Scientist: What surface does this nanobody cover on its target, the zebrafish UPF0764 protein C16orf89 homolog?

Target: DVIDNILMSLSKGITYFDMQGSNINLDGVVGYIILQAQLREATRTWPHSDFLSLSQRAAAISMLKRLSKSLSTAASTLQETDPKYFKEFEPILDSSFWSLPGEWSSTDPSLVYTSVRAMECYDEHMSDKCMTFLLGTWKDNGTPCIVTKTCRDTMTQFGCPHYSLSHQLLYFMIGTMKGCSKMLKGDLRLSRVNITVGHYKRIFCSNMMKSNQDIFKNSLTGQMQDIFIENILLCGLVGFSDFYKLDWLQSILTWQDQEAGCFGKEEDISHIFEEFLDAPHKRVKRREKTLTDGCSSHMTGVAVSALGGFLNFYLSEQDITKRPII

Starting nanobody: DVQLVESGGGLVQPGGSLRLSCAASGFTFSRYAVGWFRQAPGKEREFIGAISGSGDSTFYADSEKGRFTISRDNSKNTLYLQMNSLRPEDTAVYYCAASFGWPFYEDSSYDYWGQGTLVTVSS

This is the structural model for those sequences.
């Protein structure tokens, strides 16, 4: 049962968080915050079909209670260990900030870029700054929903790869969830073509889909697993359900460390790692924290929240299985 | 062979309406974005609008100000352009085109082009 497999994986991920949550950085904690929102929605809307479904829901409720307790502790620790970053991004550390999709849509292969840059378009410092202008945390008592020319140009440029692409999507997601839709819409008019926020999200996710298809086809290295999962997390959260593929789910499940419950645990790939670091493209440096057990804070966070998205999607598919028989 | 064939052009009075069609063959129509361009005498070809392969996303040149509507019927392999409130400056040869990818407002993104259909707006 696909739901059982997801719940088993999430339980291990939550157990990991219970034990290591004080050591997980803000980027990782956000993943668990999104999972909290996803579990709250799943337990609220869980279909009632049989005894197995009821026991699955009970497990999800139990996990939600555990996660909620651990998250309050982790948030206090982040405030102490990284107070500047915490202050800048505190609004997204609340599960109510994260909107879940009300309906499902699909990406469109015709929206894939005719050309893609070899290198990331900008670094994480740029994307963080732009997000703080939306959140209103760019200074004490800052005005939210500020869209600067630099941020507009950066976040609307086409052809960006990997993390700069996913962060372009995240920028518009944060803006929408913060309530900046009117300011974003008014600022996005181009002199030649009217491109809406919804258009940008579909264009970005159509390219994130193409990227994931290429990654899945050509070999899933450890570095590519992180962006592969992030693309699923973000585009699934926007509502693009064609990211919720069974073979992609099965791959993600195999990447979990079965003892620790985390993701991204280092293995001996020093020879391969040197080869890929010298590969033809560079990445935007990210604020990554490798924990003392070798686990990746970022990959663990995006994995548990991506799995939460799979859970909600497949629960909605179970409702469809009750259709009248013709 | 790939073919895009426009039809529906002709003479129309100012303020009138006209519907152009573009019949596609020789490729999987639903996998391509398709768009309309026009070229007035002595002017550069200009983007009118485009619609994504699925039909879920439409894009219009800002200059059209809501007078034109693009649609497609993937079951008939046909692209449409509905033009309302026509003006003499809309007189041009109208082209349909199919694109391999984004961005839809640039000529260079289009690999297949029709031969064009003339629209004349005159009293």
């Amino acid at each position: 049962d696909v739901i059982d497999n997801i719940l088993m994986s999430l339980s291990k991920g939550i157990t990991y968080f219970d034990m290591q949550g004080s050591n997980i950085n803000l980027d990782g904690v956000v993943g668990y915050i999104i999972l909290q929102a996803q579990l709250r929605e799943a337990t609220r809307t869980w279909p009632h079909s049989d005894f197995l479904s009821l026991s699955q829901r009970a497990a999800a409720i139990s996990m939600l209670k555990r996660l909620s307790k651990s998250l309050s502790t982790a948030a206090s620790t982040l405030q102490e260990t990284d107070p500047k970053y915490f202050k800048e991004f505190e609004p997204i550390l609340d599960s109510s900030f994260w909107s879940l999709p009300g309906e499902w849509s699909s990406t469109d292969p015709s929206l894939v870029y005719t050309s893609v840059r070899a290198m990331e378009c900008y670094d994480e410092h740029m994307s963080d700054k732009c997000m703080t202008f939306l959140l209103g945390t760019w200074k004490d008592n800052g005005t939210p929903c500020i869209v600067t020319k630099t941020c507009r140009d950066t976040m609307t440029q086409f052809g960006c790869p990997h993390y700069s692409l996913s962060h372009q999507l995240l920028y518009f997601m944060i803006g929408t969830m913060k309530g900046c839709s009117k300011m974003l819409k008014g600022d996005l008019r181009l002199s030649r073509v009217n491109i809406t926020v919804g258009h940008y999200k579909r264009i970005f996710c159509s390219n994130m889909m193409k990227s994931n298809q290429d990654i899945f086809k050509n070999s899933l290295t450890g570095q590519m697993q992180d962006i592969f999962i992030e693309n699923i997390l973000l585009c699934g959260l926007v509502g693009f359900s064609d990211f919720y593929k069974l073979d992609w789910l099965q791959s993600i499940l195999t990447w979990q460390d079965q003892e620790a419950g985390c993701f991204g645990k280092e293995e001996d790939i020093s020879h391969i790692f040197e080869e890929f670091l010298d590969a033809p493209h560079k990445r935007v440096k990210r604020r990554e924290k490798t924990l003392t057990d070798g686990c990746s804070s970022h990959m663990t966070g995006v994995a548990v929240s991506a799995l939460g998205g799979f859970l909600n999607f497949y629960l909605s598919e179970q409702d469809i299985t009750k259709r009248p028989i013709i | 062979d790939v073919q895009l064939v426009e039809s529906g052009g002709g003479l129309v009075q100012p303020g009138g309406s006209l519907r152009l069609s573009c019949a596609a063959s020789g490729f999987t129509f639903s996998r391509y974005a398709v768009g309309w361009f026009r070229q007035a005498p002595g002017k550069e070809r200009e983007f009118i609008g485009a619609i994504s392969g699925s039909g879920d996303s439409t894009f219009y040149a800002d200059s059209e100000k809501g007078r034109f509507t693009i649609s497609r019927d993937n079951s008939k392999n046909t692209l449409y352009l509905q033009m309302n409130s026509l003006r003499p400056e809309d007189t041009a040869v109208y082209y349909c085109a199919a694109s391999f990818g984004w961005p839809f407002y640039e000529d260079s993104s289009y690999d297949y082009w029709g031969q064009g259909t003339l629209v004349t707006v005159s009293s």

Colleague: It covers a patch of loops and helices with both hydrophobic and polar side chains. Every structure and outcome here comes from computer prediction, not measurement. Numbering runs sequentially along each chain.

The binder's CDR2 meets target Asp108, Ser110, Leu111, His199 and Arg202. In CDR3, Trp102 lies among target Leu111, Tyr113, Phe158, Ile195 and Ile203, while the framework reaches target Arg192 and Val193. Each round modifies the best design so far, the parent.

Scientist: What does Ala33Ser + Asp62Ile + Phe100Tyr do?

Colleague: It is predicted to be neutral, so the parent stays. In CDR1, Ser33 hydrogen-bonds to target Ser110, which alanine only grazes. Framework Ile62 keeps aspartate's backbone bond to target Arg192 and adds packing along that loop. CDR3 position 100 stays peripheral, and binder Phe104 loses contact with target Ser110.

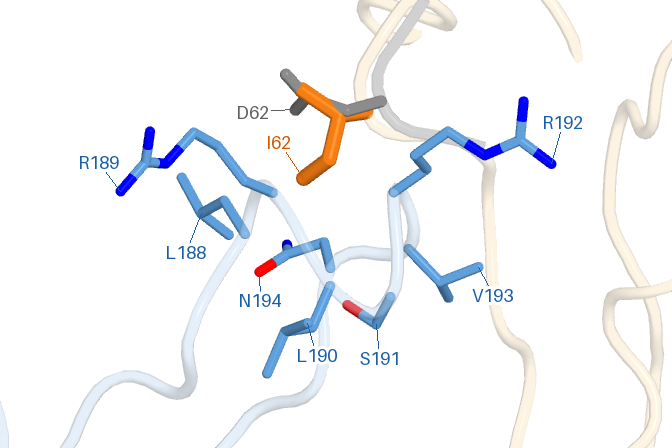
Asp62Ile is shown with the old side chain gray, the new one orange and target residues, including Arg192, Val193 and Asn194, blue. The close-ups each come from a single predicted structure, whose polar contacts are dashed; the text goes by what most predictions agree on, which may be fewer bonds.

Scientist: And Asp62Ile + Phe100Tyr + Phe104Tyr?

Colleague: That design is predicted to bind much more weakly and is dropped. In the parent, CDR3 Phe104 rests against target Ser110 and Leu111; the variant cannot be placed reliably, so its contacts are unknown. The other swaps also appear in the previous round, so the added hydroxyl at 104 is the suspect, though it isn't tested alone.

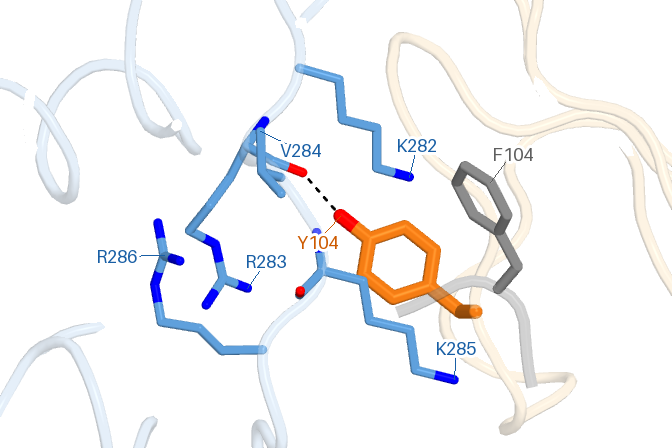
Phe104Tyr is shown with the old binder overlaid on the new pose, near target Lys282 through Arg286.

Scientist: How about Ala33Val + Asp62Ile + Phe100Tyr?

Colleague: Predicted binding is about unchanged, and nothing carries forward. The larger Val33 now packs against target Ser110, and Ile62 again lines the target's Arg192 loop. But binder Phe104 loses its packing with target Ser110 and Leu111, which may offset those gains.

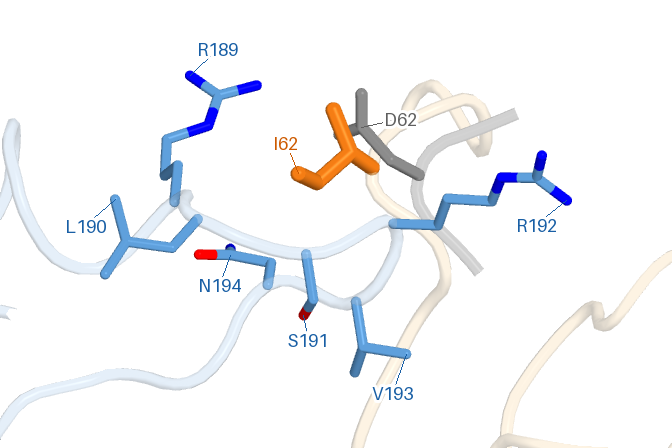
Asp62Ile is shown beside target Arg189 through Asn194.

Scientist: What comes of Asp62Ile + Tyr105Phe?

Colleague: It is predicted to bind more tightly and becomes the parent. Ile62 retains the backbone bond and adds packing against target Arg192, Val193 and Asn194. CDR3 position 105 touches target Val193 with either ring. Extra nonpolar contact around that valine plausibly helps, but neither swap is isolated, and Ile62 also appears in neutral combinations.

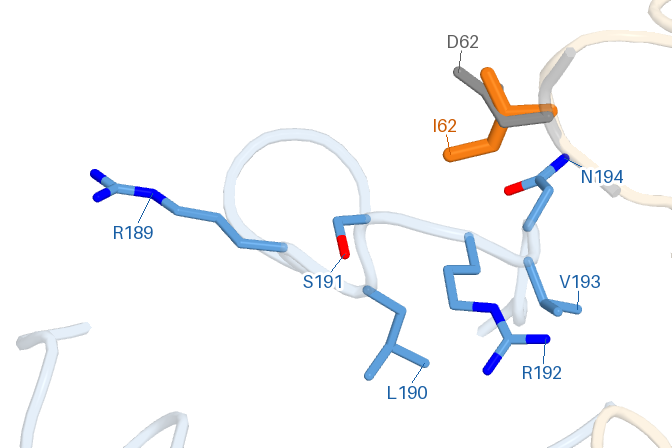
Asp62Ile is shown with the target loop containing Arg192, Val193 and Asn194.

Scientist: From that parent, what about Asp56Tyr + Trp102Tyr?

Colleague: The predicted effect is negative, so both are discarded. CDR2 Tyr56 leans on target Arg202, which aspartate hardly reaches. Tyr102 preserves tryptophan's backbone bonds to target Val112 and Thr114 but loses contact with Ile195. The smaller ring may fill this hydrophobic site less well, although either swap could be responsible.

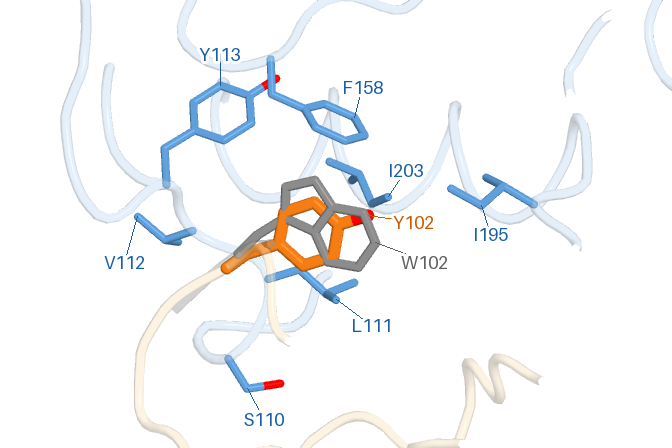
Trp102Tyr is shown among target Leu111, Tyr113, Phe158, Ile195 and Ile203.

Scientist: And Arg31Asn + Trp102Val?

Colleague: This pair is predicted to be strongly deleterious, and the parent stands. CDR1 position 31 only brushes target Ser110 either way. Val102 keeps the backbone bonds but reaches neither Ile195 nor Ile203 on the target, and new contacts elsewhere apparently don't compensate. Together with the previous round, this suggests that tryptophan's bulk matters.

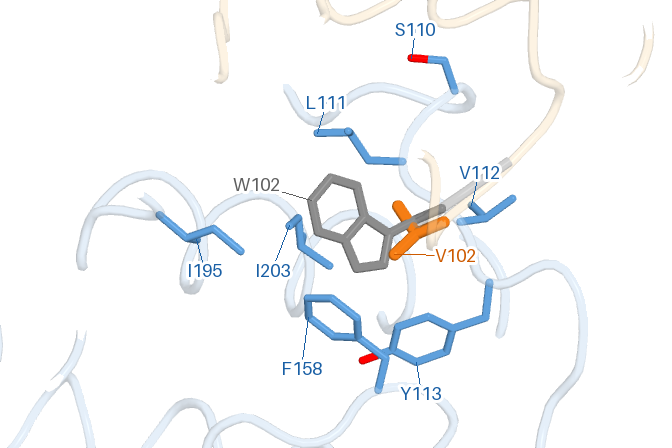
Trp102Val is shown with target Leu111, Tyr113, Phe158, Ile195 and Ile203.

Scientist: What happens with Phe100Tyr + Phe105Tyr?

Colleague: The predicted effect is slightly positive, making this the parent. Restored Tyr105 touches target Ser191 as well as Val193, while position 100 trades packing on target Thr114 for a glancing contact with Ser110. Hydroxyls may suit these partly polar surroundings, but the contributions can't be separated.

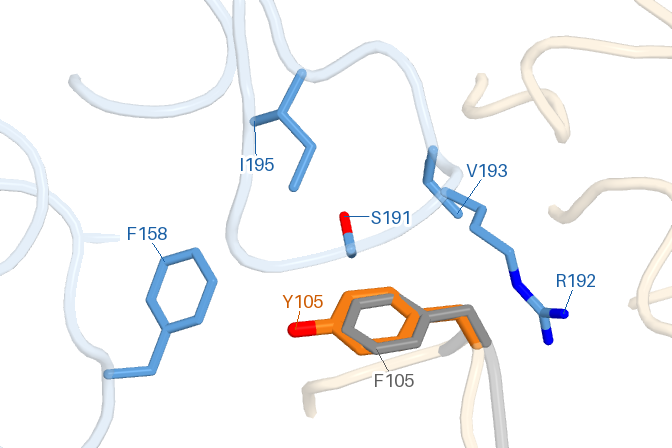
Phe105Tyr is shown near target Phe158, Ser191 and Val193.

Scientist: What about Ser57Thr alone?

Colleague: It is predicted to bind slightly more weakly, so serine stays. Both residues hydrogen-bond from CDR2 to target Arg202, and threonine also packs against it. Those contacts don't explain the small decline.

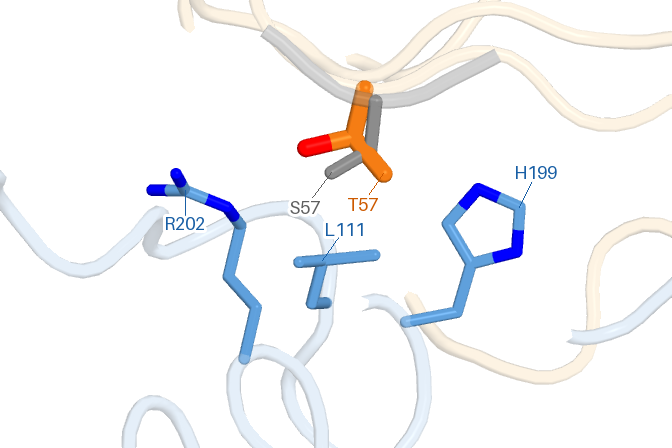
Ser57Thr is shown with target Leu111, His199 and Arg202.

Scientist: And Ser63Glu?

Colleague: The swap is predicted to be neutral and isn't kept. This framework serine has no lasting target contact, whereas glutamate forms a salt bridge with target Arg192. The attraction may only just repay the cost of stripping water from the charges.

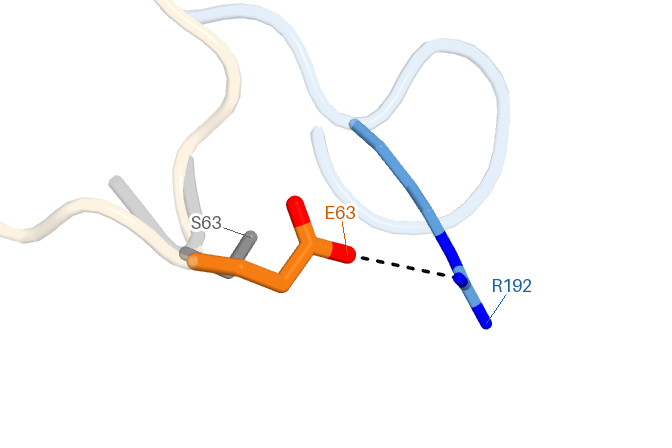
Ser63Glu is shown beside target Arg192.

Scientist: How does Asp56Glu + Ile62Val fare?

Colleague: The predicted effect is strongly negative, leaving the parent in place. The longer Glu56 turns a faint contact with target Arg202 into a salt bridge, and Val62 keeps isoleucine's backbone bond and packing partners. Nothing in these contacts accounts for so large a drop.

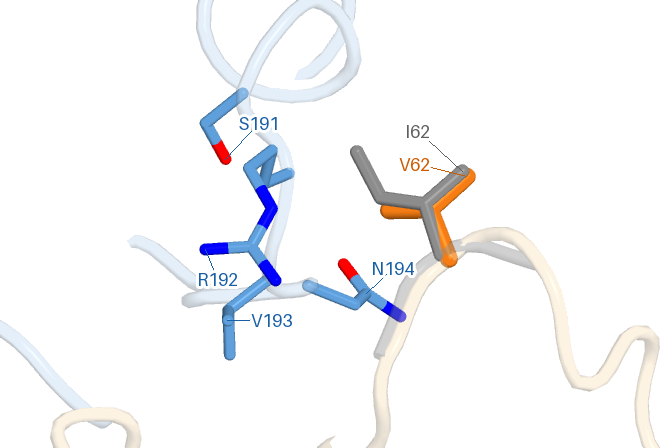
Ile62Val is shown against target Ser191 through Asn194.

Scientist: What about Ile62Val + Ser109Tyr?

Colleague: Little change in binding is predicted, so the parent remains. Val62 holds the backbone bond, with its packing shifting from target Asn194 to Arg189. In CDR3, Ser109 skims target Thr114, while Tyr109 finds no steady partner. Since valine is tolerated here, the previous drop probably involves Glu56, alone or in combination.

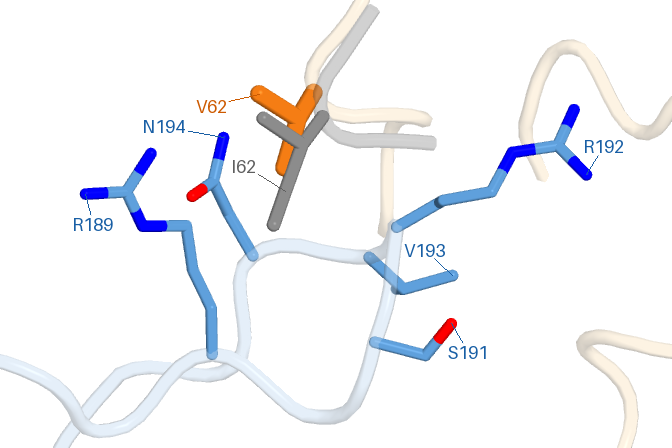
Ile62Val is shown with target Arg189, Arg192, Val193 and Asn194.

Scientist: And Arg31Ser + Ile62Val + Ala98Lys?

Colleague: This set is predicted to be slightly beneficial, and all three enter the parent. Ser31, like arginine, only grazes target Ser110, and CDR3 position 98 has no stable target contact before or after. Val62 keeps the backbone bond and packing on target Arg192 and Val193 but gives up Asn194. Binder Gly53 also loses a backbone hydrogen bond to target Asp108. The contacts leave the gain unexplained.

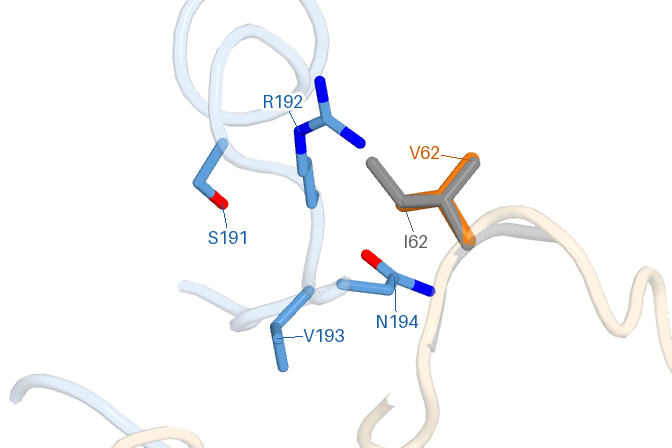
Ile62Val is shown alongside target Ser191, Arg192, Val193 and Asn194.

Scientist: What does Gly53Thr do?

Colleague: It is predicted to bind more weakly, so glycine is retained. In CDR2, Gly53 makes a backbone hydrogen bond to target Ser110; threonine bonds to target Asp108 instead. Glycine permits backbone shapes that a branched residue resists, which may matter where this loop meets the target.

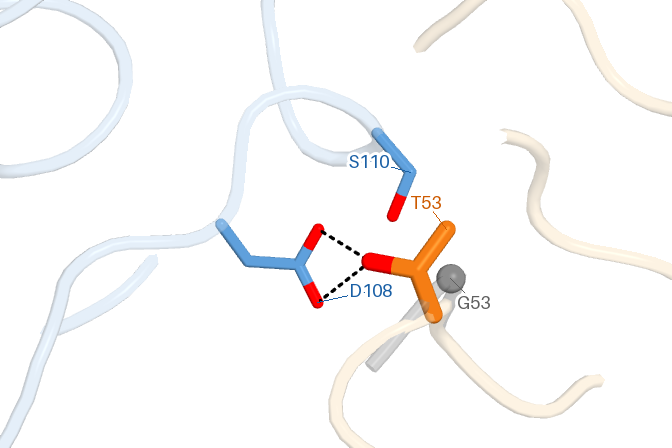
Gly53Thr is shown with target Asp108 and Ser110.

Scientist: And Tyr105Trp?

Colleague: The predicted effect is negligible, and tyrosine stays. Tryptophan keeps the contact with target Val193 and extends to Phe158 and Ile195. The site seems to accommodate a larger ring without rewarding it.

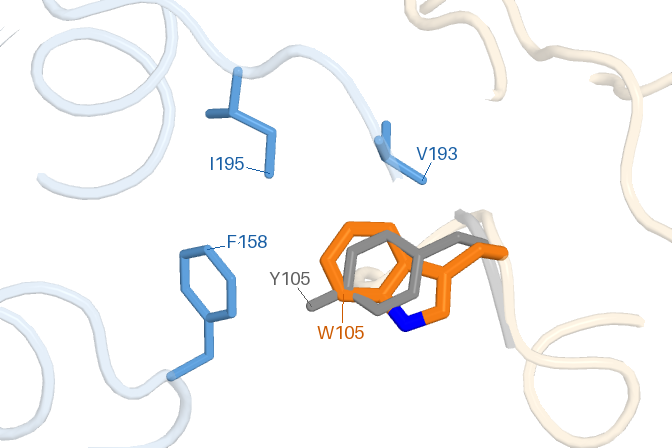
Tyr105Trp is shown near target Phe158, Val193 and Ile195.

Scientist: Which design is best overall?

Colleague: The one carrying Arg31Ser + Asp62Val + Ala98Lys + Phe100Tyr relative to the start. It is predicted to bind much more tightly than the starting nanobody, with a confidently modelled interface.

Final nanobody: DVQLVESGGGLVQPGGSLRLSCAASGFTFSSYAVGWFRQAPGKEREFIGAISGSGDSTFYAVSEKGRFTISRDNSKNTLYLQMNSLRPEDTAVYYCAKSYGWPFYEDSSYDYWGQGTLVTVSS

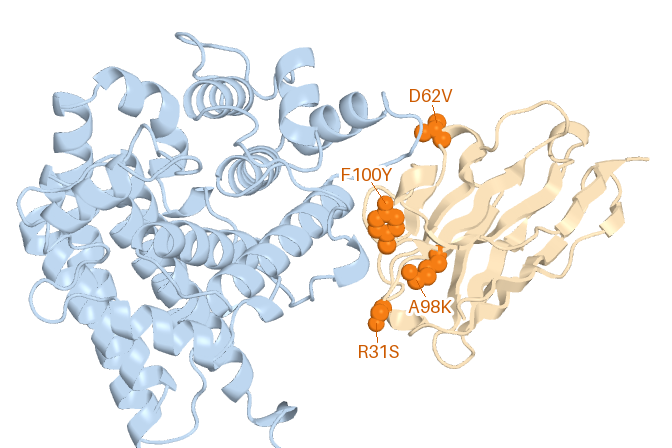
The final complex shows the target in pale blue, the binder in pale orange and the side chains that differ from the start as orange spheres.

Scientist: So what does this target want from a binder?

Colleague: The predictions favor a large aromatic at binder position 102, where tryptophan spans target Leu111, Tyr113, Phe158, Ile195 and Ile203 while its backbone pairs with Val112 and Thr114. Binder Phe59 and Phe104 add nonpolar rings around target Leu111. In CDR2, they favor keeping the small Ser52, Gly53 and Ser54 for hydrogen bonds to target Asp108 and Ser110.

Around target Val193, the favored binders offer Phe47, an aromatic at 105, and isoleucine or valine at 62, whose backbone bonds to target Arg192.

The predictions argue against threonine at binder position 53 and, mildly, 57. Combined swaps also caution against shrinking Trp102, adding a hydroxyl to Phe104 or enlarging Asp56. Neither design with a new salt bridge to a target arginine improves predicted binding, so an added contact alone is no reason to keep a swap.